# Reading an antibody interface, edit by edit

The target is a carrier domain-containing protein, and the sequence used here may be just one domain of it.

Target sequence: MSENRKKYDDAFIEVLEIEPEDLNEKLEYSSIETWDSVGHMALIAELEDVFEVSLEMDDVIDFGSYHTGLKTMEKYGVAF

The site is mostly helical, with a contribution from a loop, and mixes hydrophobic, polar and charged side chains. The binder is an antibody Fv.

Starting design: VH: QVQLVQSGAEVKKPGASVKVSCKASGYNFGGYLINWVRQAPRQGLEWMGMIAPFLGLTRYAQKFKDRVTMTRDTSTSTVYMELSSLRSEDTAVYYCARVPVTDDGSRYMDYWGQGTLVTVSS VL: DIVMTQTPLSLSVTPGQPASISCRSSESLLSSKGINALYWYLHKPGQPPQLLIYLVSNRFSGVPDRFSGSGSGTDFTLKISRVEAEDVGVYYCMQSVDYPHTFGGGTKVEIK

Co-folded model of the target and the binder:
């Protein structure tokens, strides 16, 4: 697991208050109670801080799942 | 079935404001964007802006930025568009339309409200 | 702003004959995600606009297969293989690659 992948996973675990086992292809916006609109904006803020990036509005809107989020961060130069 | 039901027609004087509502039903309100599009008499369609109701995020066309405000009430699944400092050229039919959120970044409007005629006359 | 130019402005078609509508953009509509963000809408008299085609060539649910879209970059086409009376209205292309999202000026299709 890359250092960046660990940082990404830790952001999800911390912000959404979940376990490592929950990090799978089924983890999507609203698939769990903690990933609601408030949790979403907190997650985005944490990822922006950890990776020192600023996501454009469309990318924030389109960050719909754990897997999709990996692709979004790669757009901003984060290698996993 | 997806429905977007808009508030009724309005007649306004120049300089007034208008607030049009768009009530959504038949789908998960929090999973979609809402665009506002208008059509003046004998004119084409004009995009005014959008709201991501689940996130409270908005984007306005620069032309309207100082006069338009889009808001939502998640408890009633309703979005609002308020246009202030009305002029006669703001006479138009105003539509709300639903936009799916997809990972390809597309922004097409799949279902539209019935439209709200706003007439601005002295 | 990206300017969207439609031709022709109007089109009078004998029923059963084909129709073709051109949409050209002042800038490429190829997005950073590798899609051409171009859509077609139909505005029939007395109804709100309706989606016909999304992402250049994908027919929306319920749209007859006589409608097809093509193109890339700055040059796009909507074709109706056999025009029917129910196809009367104003057709608009729209882009979503940049803000504000902009429409073409419209093409009015009538039956002669």
């Amino acid at each position: 697991m890359s250092e960046n992948r660990k940082k990404y996973d830790d952001a999800f675990i911390e912000v959404l208050e979940i376990e490592p086992e929950d990090l799978n292809e089924k983890l999507e916006y609203s698939s769990i109670e903690t990933w609601d609109s408030v949790g979403h904006m907190a997650l985005i803020a944490e990822l922006e801080d950890v990776f020192e990036v600023s996501l454009e509005m469309d990318d924030v809107i389109d960050f719909g799942s754990y897997h999709t989020g990996l692709k979004t961060m790669e757009k901003y130069g984060v290698a996993f | 079935q997806v429905q977007l039901v808009q508030s009724g027609a309005e007649v306004k004087k120049p300089g007034a404001s208008v607030k049009v509502s768009c009530k959504a039903s038949g789908y998960n309100f929090g999973g979609y964007l809402i665009n506002w599009v208008r059509q003046a008499p004998r004119q084409g369609l004009e995009w005014m802006g959008m709201i991501a109701p689940f996130l409270g995020l908005t984007r306005y066309a620069q032309k309207f930025k100082d006069r338009v405000t889009m808001t939502r009430d998640t408890s009633t699944s309703t979005v609002y568009m308020e246009l202030s400092s009305l002029r006669s050229e703001d006479t138009a039919v105003y539509y709300c339309a639903r936009v799916p959120v997809t990972d390809d970044g597309s922004r097409y409007m799949d279902y539209w409200g019935q439209g709200t005629l706003v007439t601005v006359s002295s | 702003d990206i300017v969207m130019t439609q031709t022709p402005l109007s089109l009078s078609v004998t029923p059963g004959q084909p129709a073709s509508i051109s949409c050209r953009s002042s800038e490429s509509l190829l997005s950073s995600k590798g899609i051409n963000a171009l859509y077609w809408y139909l505005h029939k008299p007395g109804q709100p606009p309706q989606l016909l085609i999304y992402l250049v060539s994908n027919r929306f649910s319920g749209v007859p297969d006589r409608f097809s879209g093509s193109g890339s970059g700055t040059d796009f086409t909507l074709k109706i293989s056999r025009v029917e009376a129910e196809d009367v209205g104003v057709y608009y292309c729209m882009q979503s690659v940049d803000y504000p999202h902009t429409f073409g000026g419209g093409t009015k299709v009538e039956i002669k």

All structures and binding effects here are predicted by computation, and none is measured at the bench. Numbering runs sequentially along each chain, without an antibody scheme. Each step edits the running best and is compared with it.

## Step 1

Problem: In CDR-L3, what does light-chain p.Tyr99Val do?

Solution: The modelled interface deteriorates, and the edit is dropped. The tyrosine lies against target Asp58 and hydrogen-bonds to it. Valine is shorter and has no polar group, which probably accounts for the loss, although the variant has no reliable pose to inspect.

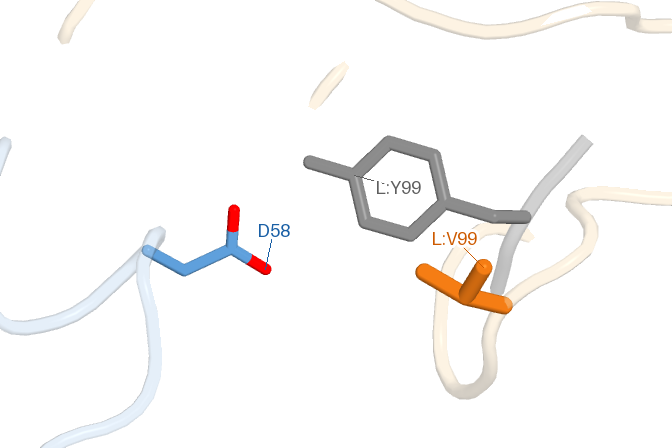
Light-chain p.Tyr99Val beside target Asp58, with the old side chain gray, the new one orange and the target blue. These views use one predicted model apiece and draw its polar contacts as dashes; the description keeps to bonds found in a majority of the models.

## Step 2

Problem: How does heavy-chain p.Thr58Ile, in CDR-H2, fare?

Solution: The modelled interface improves greatly, making this the running best. Both threonine and isoleucine only graze target Met57, so their direct contacts do not explain the gain. An effect on the loop's shape is possible.

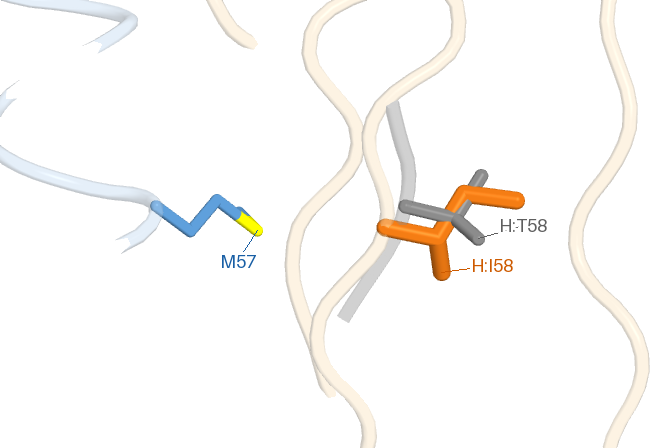
Heavy-chain p.Thr58Ile near target Met57.

## Step 3

Problem: What follows from the neighbouring edit, heavy-chain p.Leu57Val?

Solution: The modelled interface deteriorates, so leucine stays. It rests against target Met57 and Val60, whereas valine reaches only the methionine. Both side chains are hydrophobic, which suggests that leucine's extra length is what suits this patch.

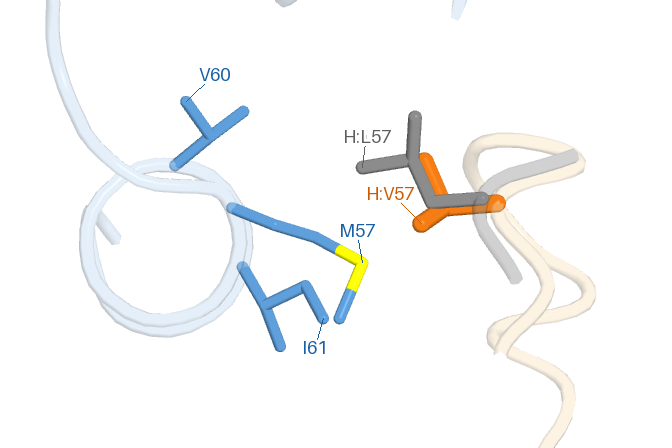
Heavy-chain p.Leu57Val with target Met57, Val60 and Ile61.

## Step 4

Problem: What happens with light-chain p.Tyr99Lys?

Solution: The modelled interface holds about steady, and the running best keeps tyrosine. Lysine trades the hydrogen bond and packing at target Asp58 for a salt bridge to the same residue. Read alongside step 1, this suggests that the position needs a polar partner for the carboxylate, either neutral or positive.

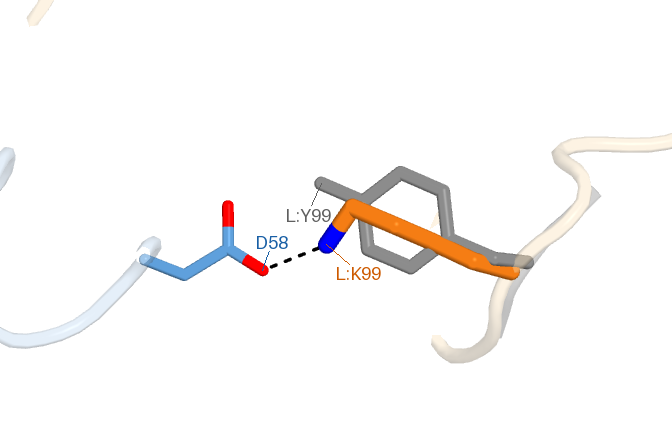
Light-chain p.Tyr99Lys beside target Asp58.

## Step 5

Problem: In CDR-H3, what is the effect of heavy-chain p.Arg107Lys?

Solution: The modelled interface deteriorates sharply, and arginine is retained. It forms salt bridges with both target Asp58 and Asp62, while the lysine variant cannot be placed with confidence. Charge alone seems insufficient: arginine's broad guanidinium group can probably span two carboxylates more readily than lysine's single amine.

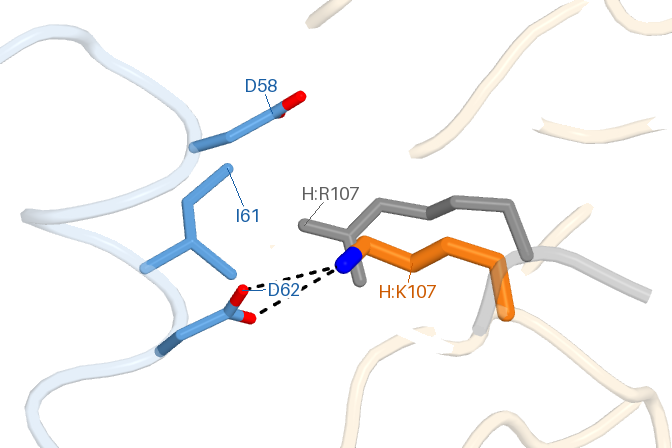
Heavy-chain p.Arg107Lys with target Asp58, Ile61 and Asp62.

## Step 6

Problem: How does the design respond to heavy-chain p.Gly105Asn, also in CDR-H3?

Solution: Its modelled interface deteriorates, so glycine remains. Glycine hardly meets target Asp62. Asparagine hydrogen-bonds to that residue through both side chain and backbone, and also lies against target Asp58 and bonds to its backbone. However, light-chain Lys33 loses its salt bridge to target Asp62. That loss, or reduced loop flexibility, may outweigh the added bonds.

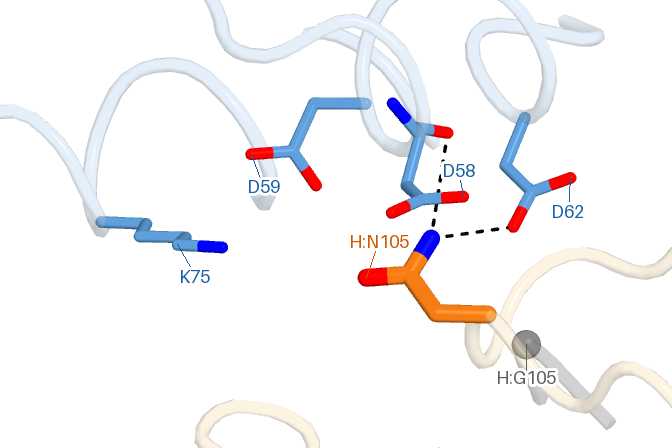
Heavy-chain p.Gly105Asn with target Asp58, Asp59, Asp62 and Lys75.

## Step 7

Problem: What does light-chain p.Ala37Leu, in CDR-L1, change?

Solution: The modelled interface deteriorates, and the edit is set aside. Neither residue makes lasting contact with the target, yet the salt bridge from light-chain Lys33 to target Asp62 disappears again. The bulkier leucine may shift the loop that carries the lysine.

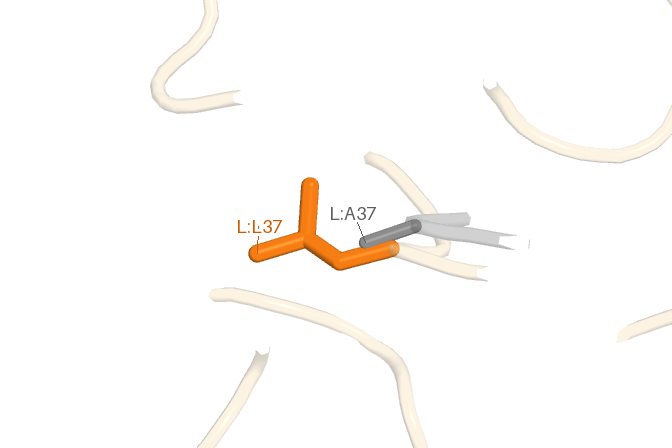
Light-chain p.Ala37Leu, with no target residue near enough to draw.

## Step 8

Problem: Back in CDR-H2, how does heavy-chain p.Leu55Asn fare?

Solution: A large deterioration of the modelled interface follows, so leucine is kept. It nestles against target Ser37, His40 and Ile61, whereas the asparagine variant yields no dependable pose. A shorter, polar amide is probably a poor substitute in a space shielded from water.

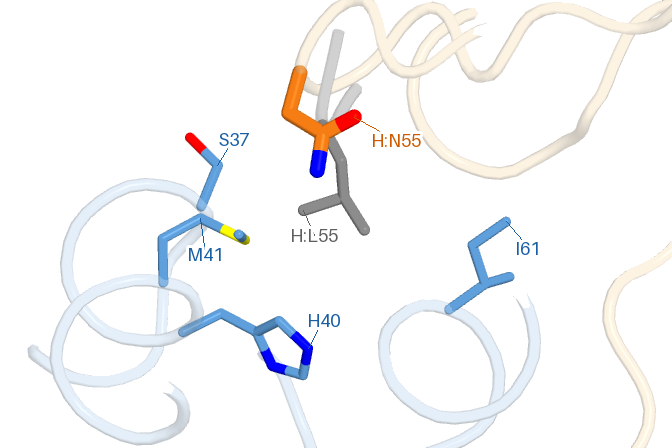
Heavy-chain p.Leu55Asn, laid onto the earlier design's pose, with target Ser37, His40, Met41 and Ile61.

## Step 9

Problem: What results from combining heavy-chain p.Ile58Phe and p.Arg107Ile?

Solution: The modelled interface deteriorates severely, and neither edit is kept. The variant's placement is uncertain, but isoleucine cannot reproduce arginine's salt bridges to target Asp58 and Asp62, a likely cause given step 5. Phenylalanine replaces a residue that only brushes target Met57, and its share cannot be separated.

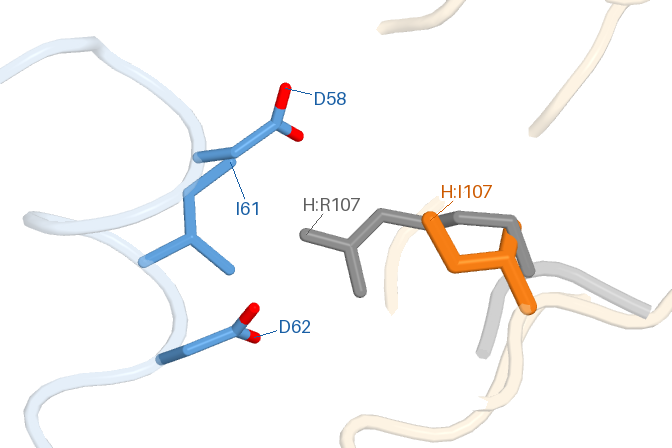
Heavy-chain p.Arg107Ile, laid onto the earlier design's pose, with target Asp58, Ile61 and Asp62.

## Step 10

Problem: What do heavy-chain p.Gly30Asp in CDR-H1 and light-chain p.Ser32Asp in CDR-L1 do together?

Solution: The modelled interface improves, and both edits enter the running best. Where glycine has no steady contact, heavy-chain Asp30 leans on target Tyr29 and hydrogen-bonds to it. Where serine scarcely reaches target Lys75, light-chain Asp32 forms a salt bridge. Each carboxylate finds a suitable partner, but neither is tested alone, so the credit belongs to the pair.

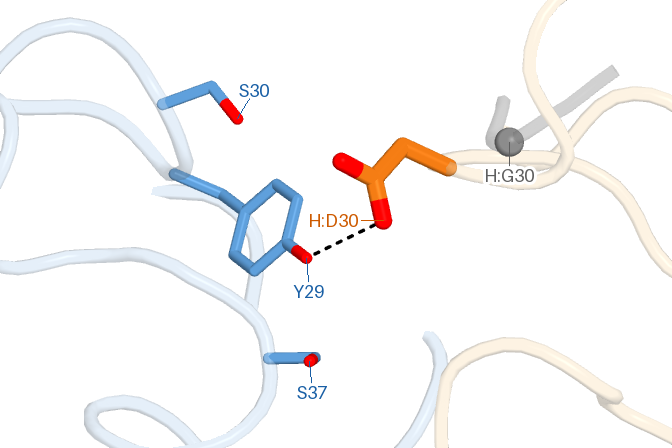
Heavy-chain p.Gly30Asp with target Tyr29, Ser30 and Ser37.

## Step 11

Problem: What is the effect of heavy-chain p.Phe54Trp, in CDR-H2?

Solution: The edit improves the modelled interface and joins the running best. Tryptophan preserves phenylalanine's contact with target Tyr29, and its backbone gains a hydrogen bond to target Ser37. The larger ring may cover the tyrosine more fully while seating the loop for that bond.

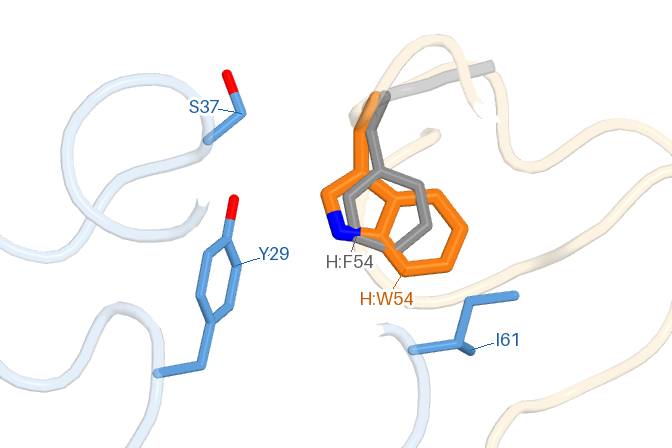
Heavy-chain p.Phe54Trp with target Tyr29, Ser37 and Ile61.

## Step 12

Problem: How does the pairing of heavy-chain p.Leu55Met and p.Thr102His fare?

Solution: The modelled interface deteriorates greatly, and both edits are discarded. Methionine keeps leucine's contacts with target His40, Met41 and Ile61 but loses target Ser37. In CDR-H3, histidine only skims target Asp62, as threonine does. Leucine's branched shape may matter, but the small contact change hardly explains so large a drop, and either edit could be responsible.

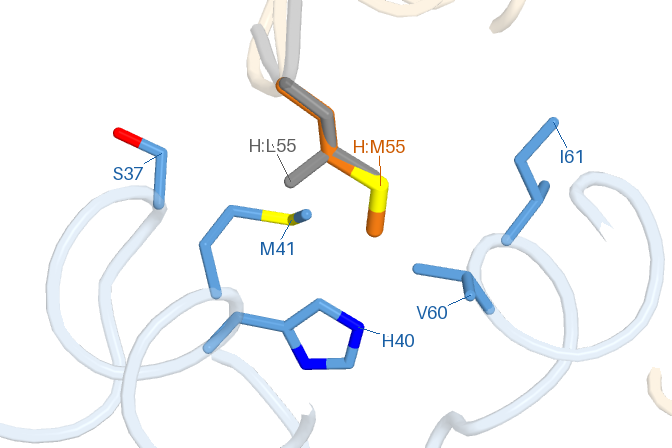
Heavy-chain p.Leu55Met with target Ser37, His40, Met41, Val60 and Ile61.

## Step 13

Problem: What follows from heavy-chain p.Trp54Arg together with p.Leu55His?

Solution: This pair makes the modelled interface deteriorate sharply, leaving the running best unchanged. Arginine still touches target Tyr29, and histidine still meets target His40, Met41 and Ile61, but both positions lose target Ser37. Heavy-chain Asp30 also loses its hydrogen bond and packing with target Tyr29. The two more polar side chains may unsettle this whole edge of the site.

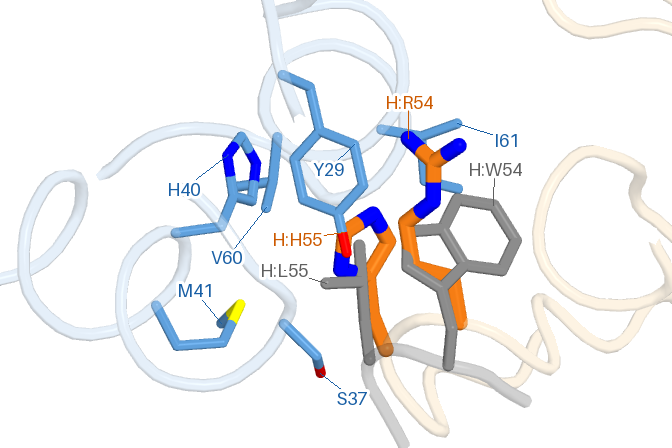
Heavy-chain p.Trp54Arg and p.Leu55His with target Tyr29, Ser37, His40, Met41 and Ile61.

## Step 14

Problem: What happens with heavy-chain p.Trp54Leu plus p.Leu55Gln?

Solution: Again the modelled interface deteriorates greatly, and the pair is dropped. The new leucine sits against target Tyr29 and Ser37 but lacks the backbone hydrogen bond. Glutamine retains target His40, Met41 and Ile61 while losing target Ser37. Removing the ring and placing an amide among hydrophobic groups could both contribute.

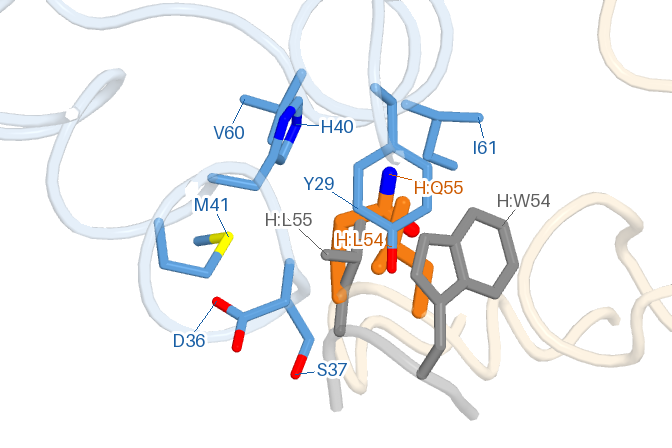
Heavy-chain p.Trp54Leu and p.Leu55Gln with target Tyr29, Ser37, His40, Met41 and Ile61.

## Step 15

Problem: What does heavy-chain p.Trp54Leu do by itself?

Solution: The modelled interface deteriorates severely, so tryptophan stays. Leucine merely grazes target Ser37, giving up both the backbone hydrogen bond and the packing against target Tyr29. A broad aromatic surface therefore seems to matter beyond simple hydrophobicity. Since this edit suffices for a large loss, step 14 says little about glutamine.

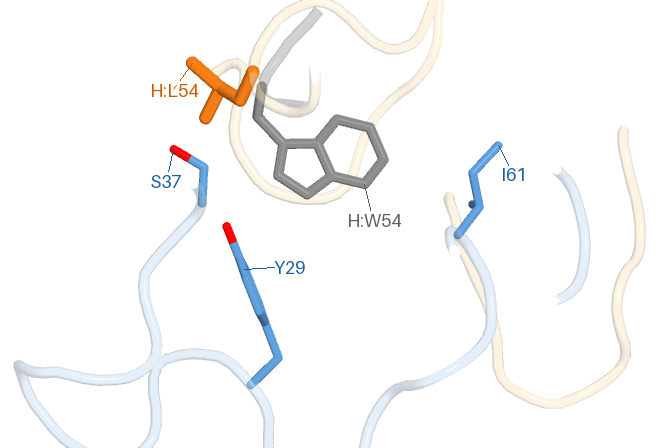
Heavy-chain p.Trp54Leu with target Tyr29, Ser37 and Ile61.

## What this target wants from a binder

The overall best is the design from step 11, carrying heavy-chain p.Gly30Asp, p.Phe54Trp and p.Thr58Ile with light-chain p.Ser32Asp. Its interface is confidently modelled and greatly improved over the start.

Final design: VH: QVQLVQSGAEVKKPGASVKVSCKASGYNFDGYLINWVRQAPRQGLEWMGMIAPWLGLIRYAQKFKDRVTMTRDTSTSTVYMELSSLRSEDTAVYYCARVPVTDDGSRYMDYWGQGTLVTVSS VL: DIVMTQTPLSLSVTPGQPASISCRSSESLLSDKGINALYWYLHKPGQPPQLLIYLVSNRFSGVPDRFSGSGSGTDFTLKISRVEAEDVGVYYCMQSVDYPHTFGGGTKVEIK

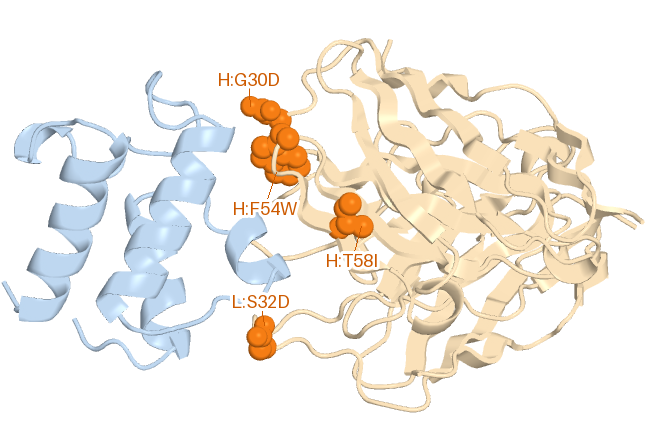
The whole final complex, with the target pale blue, the binder pale orange and side chains that differ from the start as orange spheres.

The predictions favor a hydrophobic centre supplied by the heavy chain. Heavy-chain Leu33, Ala52, Leu55 and Val101 gather around target Ile61, while heavy-chain Met50, Leu57 and Arg59 cover target Met57. Among the heavy-chain residues tried, the preferred set is tryptophan at 54 against target Tyr29, leucine at 55 and 57, and isoleucine at 58, whose large benefit remains unexplained.

Around that centre, they favor complementary charges and hydrogen bonds. Heavy-chain Arg107 bridges target Asp58 and Asp62, light-chain Lys33 pairs with target Asp62, and tyrosine or lysine at light-chain 99 engages target Asp58. Aspartates at heavy-chain 30 and light-chain 32, favored as a pair, reach target Tyr29 and Lys75 respectively.

The predictions argue against replacing heavy-chain Arg107, even with lysine, removing the aromatic ring at heavy-chain 54, putting a small polar residue at heavy-chain 55, or using valine at heavy-chain 57 or light-chain 99. They also favor keeping heavy-chain Gly105 and light-chain Ala37 small, since the larger residues tried there each cost a salt bridge elsewhere.